# Side-chain replacements in a minibinder for a YgjP-like metallopeptidase domain

The target, a YgjP-like metallopeptidase domain-containing protein from Actinomycetes: MRRMLDRLAAKEQRRRPSDEGLLERANELSARYLDNRARPVSVRWVENQHHRWGSCTPDHGTIRISTRLRGMPAWVVDYVIMHELVHLLVPSHGPRFWALVENYPRAERARGFLEGFSMASNGAAEDSGAPEEW

The starting design, a 92-residue minibinder: MSLEEKIEKFKEELIEELKKYSDVEILASESEGNAFAIFLRKGSKDLFLDVDVYEEKNNKLKLEAYLLSNGKILKIKGPYKPEKLVKEVLKQ

The predicted pose of the binder on its target:
Amino acid sequence: MRRMLDRLAAKEQRRRPSDEGLLERANELSARYLDNRARPVSVRWVENQHHRWGSCTPDHGTIRISTRLRGMPAWVVDYVIMHELVHLLVPSHGPRFWALVENYPRAERARGFLEGFSMASNGAAEDSGAPEEW
Amino acid sequence: MSLEEKIEKFKEELIEELKKYSDVEILASESEGNAFAIFLRKGSKDLFLDVDVYEEKNNKLKLEAYLLSNGKILKIKGPYKPEKLVKEVLKQ
Repeated sequence: MRRMLDRLAAKEQRRRPSDEGLLERANELSARYLDNRARPVSVRWVENQHHRWGSCTPDHGTIRISTRLRGMPAWVVDYVIMHELVHLLVPSHGPRFWALVENYPRAERARGFLEGFSMASNGAAEDSGAPEEW
Repeated sequence: MSLEEKIEKFKEELIEELKKYSDVEILASESEGNAFAIFLRKGSKDLFLDVDVYEEKNNKLKLEAYLLSNGKILKIKGPYKPEKLVKEVLKQ
């Protein structure tokens, strides 16, 4: 029984990008750039998140990452994860929030990529891009 | 020549090649470190080209380029000369 369960778990991870992979990456980013202060309970892919690349429910420690980021460079996805990790530490988008996000060296680069994606999106601009409140 | 200077030269050559097409308009371009981006219009279609450039062994340049259009992403792998990259970009 246990050996079969272990094989199934390994197979599942190999077949798709997983929420477990996102959580592992989020923990790596927190350790590297946030002194391990942001410790999410979960990080998962979600669909139909029309006006934001990610979201965070700080009281529950849960982070959601839009599946629209699939196909984008890993350093763009990392930026969105960083943005949501900082919400666990600072709830508002003030100077303290952005100072922590900028600990990620490619933050400005990633923001430019997401802006370019939004600008190039045809007829779907309200369904893509970085939301103003994000 | 520094990597940054090589990248800027490549970007300038790419823009010059793009401007040879009468239905192409360069709307914006930016450089940052080892990267550059070009926002352009071909006919009625808006295209965003985002390029990272790396120096490999033997002084060859490696490109990681993404072409973004109509909510879709195309990864373009190099190396390419400017003329070839433009053809790939405008083929979309």

The site on the target is mostly helical, comprising W75, E108, R109, G112, F113, G116, F117, M119 and A120, with G71, M72, P73, R106 and S121 contributed by loops. It thus offers aromatic and aliphatic surface alongside a few charges.

All structures and binding outcomes here come from computation, and none is measured. Each mutant is compared with the working design, the best one so far. At first that is the starting sequence, which the model cannot place on the target with confidence.

## F39V

Binder F39 lies on strand 2 and has no contacts we can assign yet. Taken on its own, its replacement by valine is predicted to disfavor binding. The mutant has no reliable pose either, so there is no structural explanation to offer, and F39 stays.

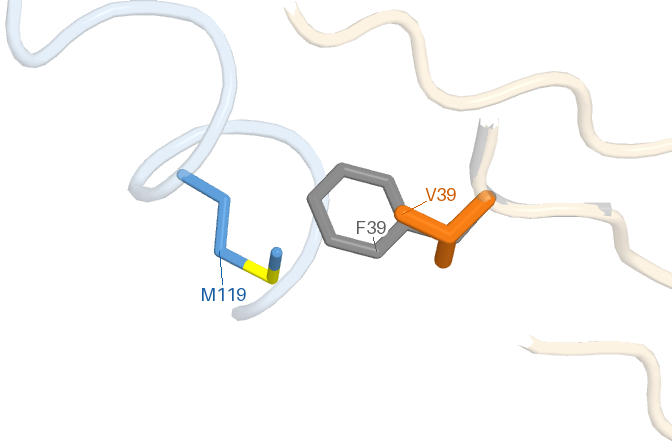
F39V near target M119, with the old binder laid onto the new pose; in the close-ups, old side chains are gray, new ones orange and target residues blue. The close-ups each come from a single predicted structure, whose polar contacts are dashed; only those that persist from model to model count as bonds in the text.

## A35K and D50R

These replacements put positive charges on binder strands 2 and 3, where the original residues have no known partners. The predicted interaction with the target suffers. Placement remains uncertain, and the pair is dropped. Extra positive charge may be unwelcome near the target's arginines, but we cannot single out either replacement.

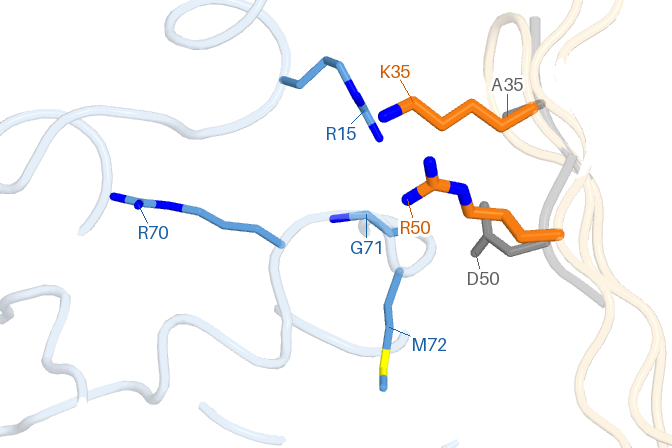
D50R and A35K, with the old binder laid onto the new pose, beside target R15, R70, G71 and M72.

## D46N

Binder D46, on strand 3 and likewise without assignable contacts, becomes its neutral amide counterpart. Against the working design, predicted binding is far stronger, and D46N is carried forward.

We now have a credible pose, with the binder's sheet against the target's helical surface. N46 itself only grazes target M119 and A120, too little to explain so large a gain. Perhaps a carboxylate is costly to desolvate beside these nonpolar residues, and an amide less so.

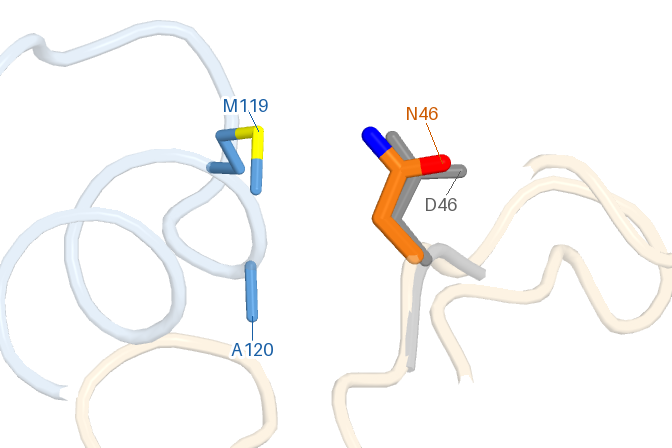
D46N beside target M119 and A120.

## A35Q

Binder A35 rests against target R109. Glutamine, placed there in the working design, shifts predicted binding unfavorably. Yet Q35 keeps the packing and adds a hydrogen bond to R109, while binder E32 is no longer close to the like charge of target E108. These contacts do not explain the loss, a reminder that an added hydrogen bond need not be a net gain. A35 stays.

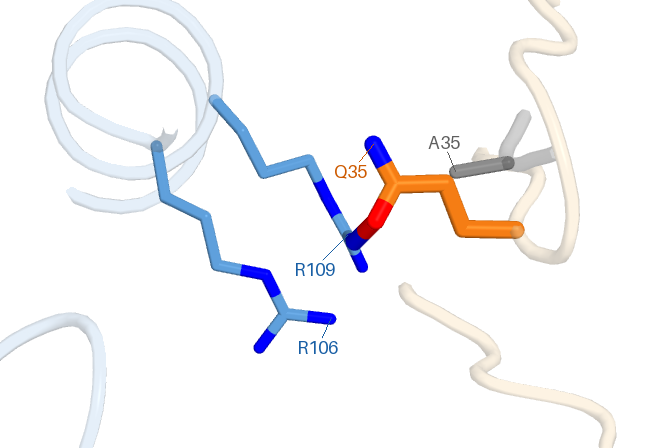
A35Q with target R106 and R109.

## L68F

Binder L68, on strand 4, packs against target F113 and F117. Taken alone, phenylalanine here appears in the model to disfavor binding heavily. The pose becomes unreliable and the mutant is discarded. Although an aromatic residue might seem a natural partner for those rings, there is probably no room for it between sheet and helix.

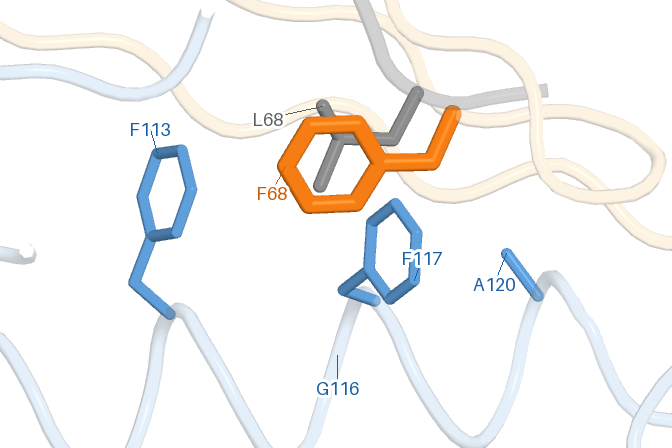
L68F facing target F113, G116, F117 and A120.

## Y66I

Binder Y66, also on strand 4, lies against target P73 and F113. With isoleucine in its place, the computed interaction suffers badly. The model no longer settles on a pose, so Y66 is retained. Aromatic rings pack well against proline and phenylalanine, and a shorter, branched side chain probably cannot supply the same flat surface.

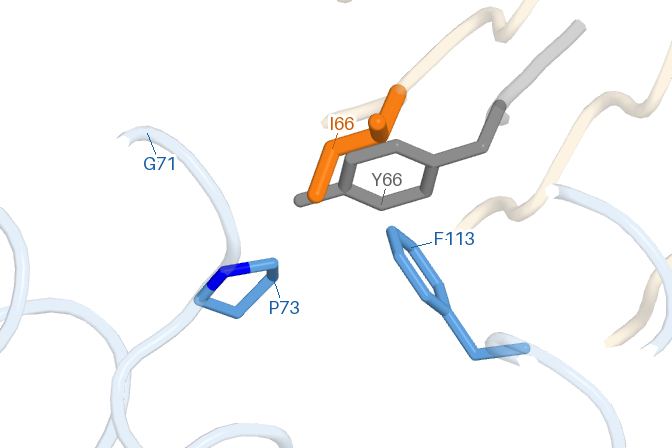
Y66I with target G71, P73 and F113.

## L68A

Here binder L68, which contacts target F113 and F117, is cut back to a methyl group. Relative to the working design, predicted binding is stronger, and L68A joins D46N.

A68 still touches F117, and new packing appears around it: binder F48 and I73 reach target F113, and binder F39 reaches target A120. The likely reason is that leucine holds the surfaces slightly apart, whereas alanine lets its neighbors settle in. That would also account for the poor result with phenylalanine.

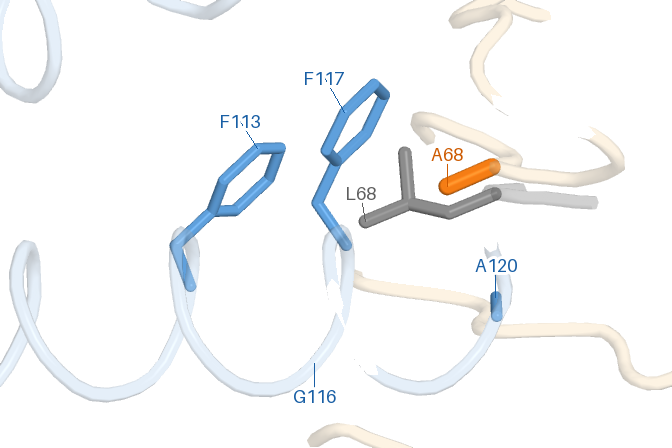
L68A facing target F113, G116, F117 and A120.

## F48Q

Binder F48, on strand 3, covers target F113 and G116. Introducing glutamine shifts predicted binding sharply for the worse. No dependable pose remains, and F48 is kept. A glycine in a helix leaves a shallow patch that a ring can lie across, and a flexible polar amide is probably a poor cover for it.

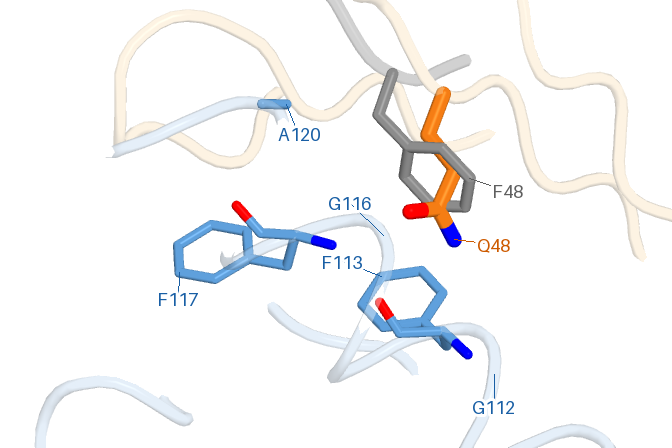
F48Q with target G112, F113, G116, F117 and A120.

## I73F

Binder I73, on strand 5, nestles among target G71, M72, F113 and F117. On its own, replacement by phenylalanine is predicted to disfavor binding strongly. Confidence in the pose is lost, and the mutant is set aside. Both side chains are hydrophobic, so shape is the likely problem: this recess between loop and helix may be too tight for a ring.

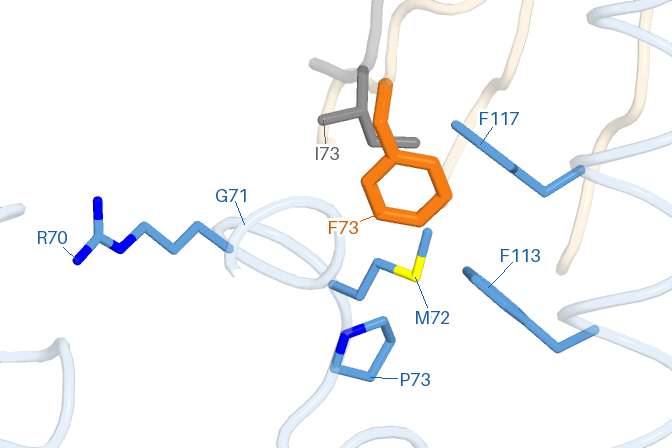
I73F among target R70, G71, M72, P73, F113 and F117.

## A35L and I73V

Binder A35, now only brushing target R109, grows to leucine, while binder I73, in its recess by target F113 and F117, shrinks to valine. The modelled interaction between the target and this mutant suffers.

L35 packs against R109, and binder N46 gains contact with target A120. V73 keeps target G71, M72 and F117 but no longer reaches F113. Underfilling the recess is a plausible cause, although enlarging position 35 was also unfavorable with glutamine. Neither replacement is kept.

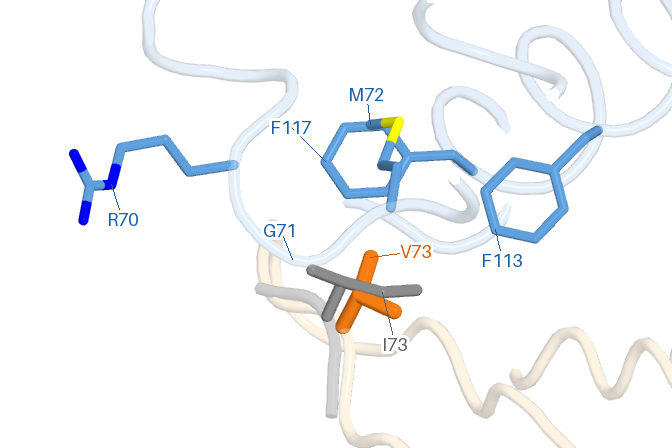
I73V among target R70, G71, M72, F113 and F117.

## D52A and Y66F

Binder D52, on strand 3, hydrogen-bonds to target W75 and forms salt bridges with R106 and R109. It becomes alanine, while binder Y66, lying on target P73 and F113, loses its hydroxyl. Compared with the working design, predicted binding is weaker.

F66 preserves the ring's packing, but A52 gives up the polar interactions and makes only glancing contact with R109. The missing carboxylate is the likelier cause, though the replacements are not tested separately. Both are dropped.

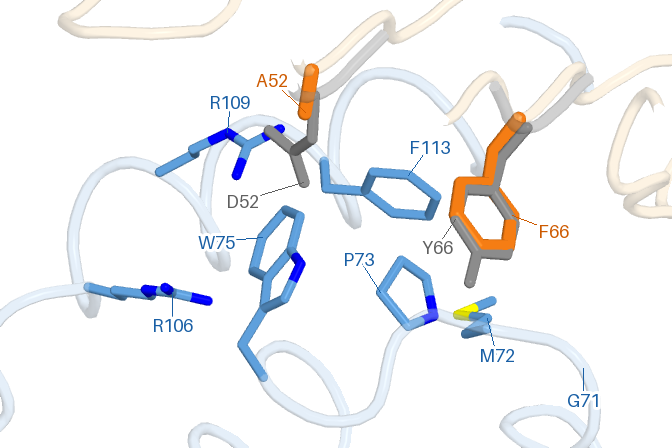
Y66F and D52A with target G71, M72, P73, W75, R106, R109 and F113.

## D50Y and Y66G

Binder D50 forms a salt bridge with target R109 and packs against F113, while binder Y66 covers P73 and F113. Putting tyrosine at 50 and glycine at 66 shifts predicted binding very unfavorably. The mutant cannot be placed reliably and is discarded. It removes both a charge partner and a well-seated ring, and glycine may also destabilize the strand, so several causes are possible.

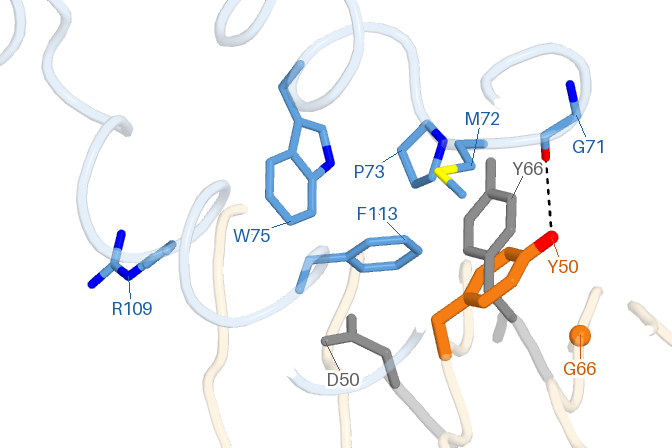
D50Y and Y66G with target G71, M72, P73, W75, R109 and F113.

## D50E

Binder D50, the partner of target R109 and F113, keeps its charge but gains a methylene. By itself, this appears in the prediction to disfavor binding.

E50 retains those contacts and adds packing against target W75, while binder D52 loses its salt bridge to target R106. The longer side chain may disturb the arrangement of acids and arginines, though the contacts alone do not establish that. D50 stays.

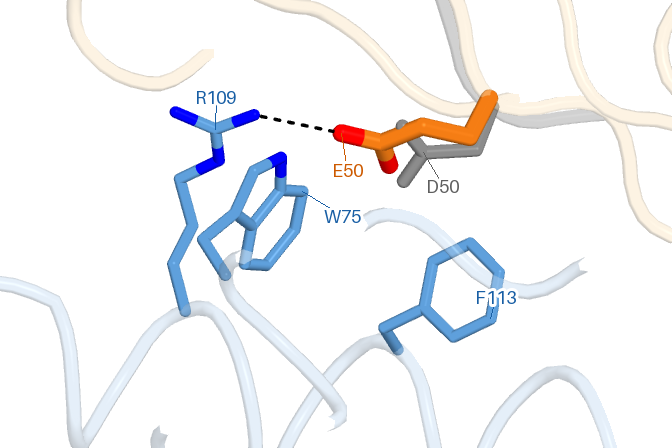
D50E with target W75, R109 and F113.

## F39E and G71F

Binder F39 packs against target M119 and A120, and the binder's own G71, in a loop, makes a backbone hydrogen bond to target S121. With glutamate and phenylalanine in their respective places, the predicted interaction suffers greatly.

The pose is no longer trustworthy, and neither replacement is kept. Glutamate would bring charge to a nonpolar patch, and phenylalanine could crowd or strain a loop shaped around glycine. Either might be enough.

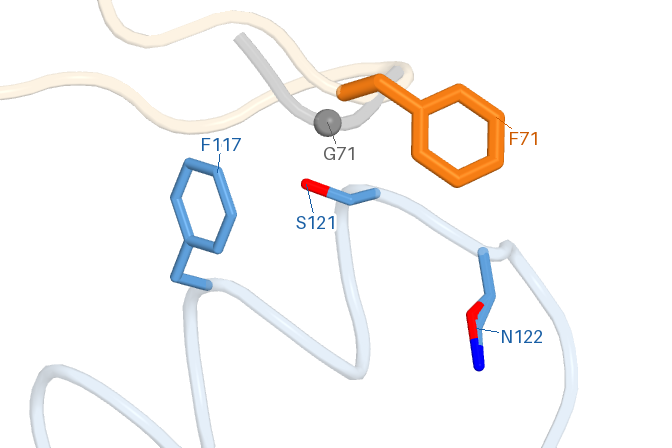
Binder G71F near target F117, S121 and N122.

## F48Q and I73M

Binder F48, over target F113 and G116, again becomes glutamine, this time with methionine replacing binder I73 in the recess by target G71, M72, F113 and F117. Against the working design, computed binding is far weaker. There is no convincing pose, and the pair is dropped. Since F48Q alone has that effect, we learn only that methionine does not rescue it.

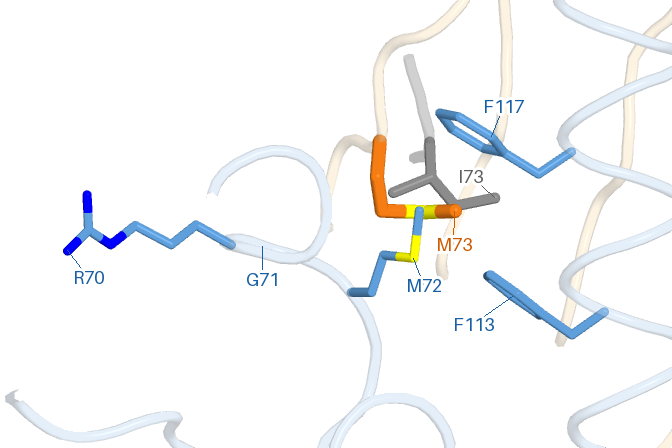
I73M among target R70, G71, M72, F113 and F117.

## F36M

Binder F36, on strand 2, makes no consistent contact with the target. Methionine, placed there in the working design, shifts predicted binding favorably, and F36M is carried forward.

M36 has no consistent target contact either. Elsewhere, binder D50 gains packing against target W75, and binder D52 loses its salt bridge to R106. Much the same exchange accompanies the unfavorable D50E, so it does not explain the gain. An indirect effect through the binder's own packing is possible.

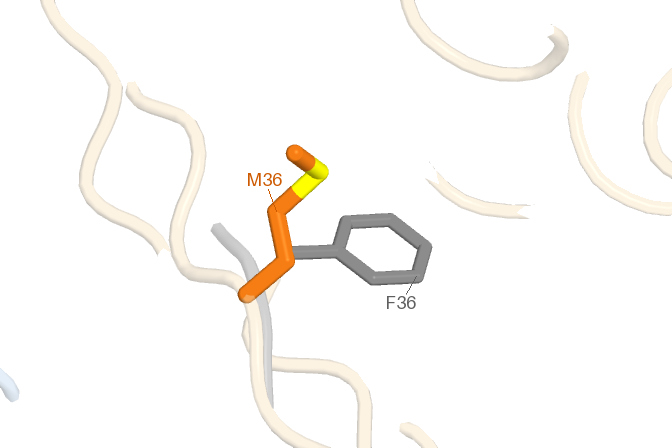
F36M, with no target residue near enough to be drawn.

## F39L and D52E

Binder F39, against target M119 and A120, becomes leucine, and binder D52, now paired only with target R109, becomes glutamate. Taken together, these replacements are predicted to favor binding, and both are kept.

L39 holds on to M119 but releases A120. E52 bridges to R106 as well as R109, and binder N46 gains a hydrogen bond to the backbone of target M119. Glutamate's extra reach probably suits the arginines, while leucine may let N46 approach the helix. We cannot divide the credit between them.

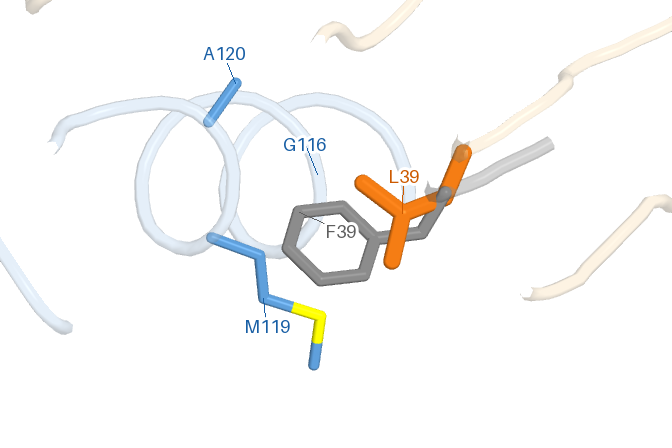
F39L with target G116, M119 and A120.

## The final design

The best design overall carries F36M, F39L, D46N, D52E and L68A: MSLEEKIEKFKEELIEELKKYSDVEILASESEGNAMAILLRKGSKNLFLDVEVYEEKNNKLKLEAYLASNGKILKIKGPYKPEKLVKEVLKQ

Its interface is confidently modelled, and its predicted binding is far better than that of the starting design.

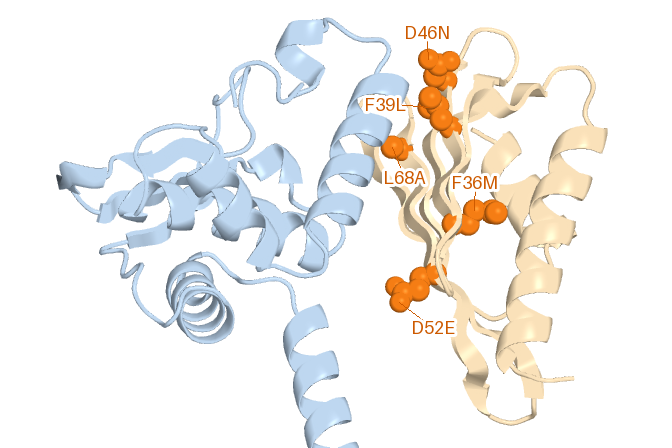
The final complex, with the target pale blue, the binder pale orange and the side chains that differ from the start as orange spheres.

## What this target wants from a binder

The predictions favor a sheet that fits closely around target F113 and F117. That calls for aromatic rings at binder 48, over target F113 and G116, and at binder 66, over P73 and F113. Isoleucine suits the recess at binder 73, and alanine at 68 seems to leave room for these neighbors to pack.

On the charged side, they favor acids facing the target's arginines: aspartate at binder 50 for R109, and glutamate at 52 for R106 and R109. Near target M119 they favor neutral asparagine at 46 and a hydrophobic residue at 39, although leucine there is tested only alongside E52. In the final model, binder N70 and G71 add backbone hydrogen bonds to target A120 and S121, so that loop is probably worth preserving. Methionine at 36 is preferred for reasons the interface does not reveal, and binder E30 remains near target E108, a like-charge pairing left untested.

The predictions argue against bulky rings at binder 68 or 73, losing the rings at 48 or 66, a negative charge at 46, and longer side chains at 35 or 50. Across this site, they favor a close fit over simply adding bulk or contacts.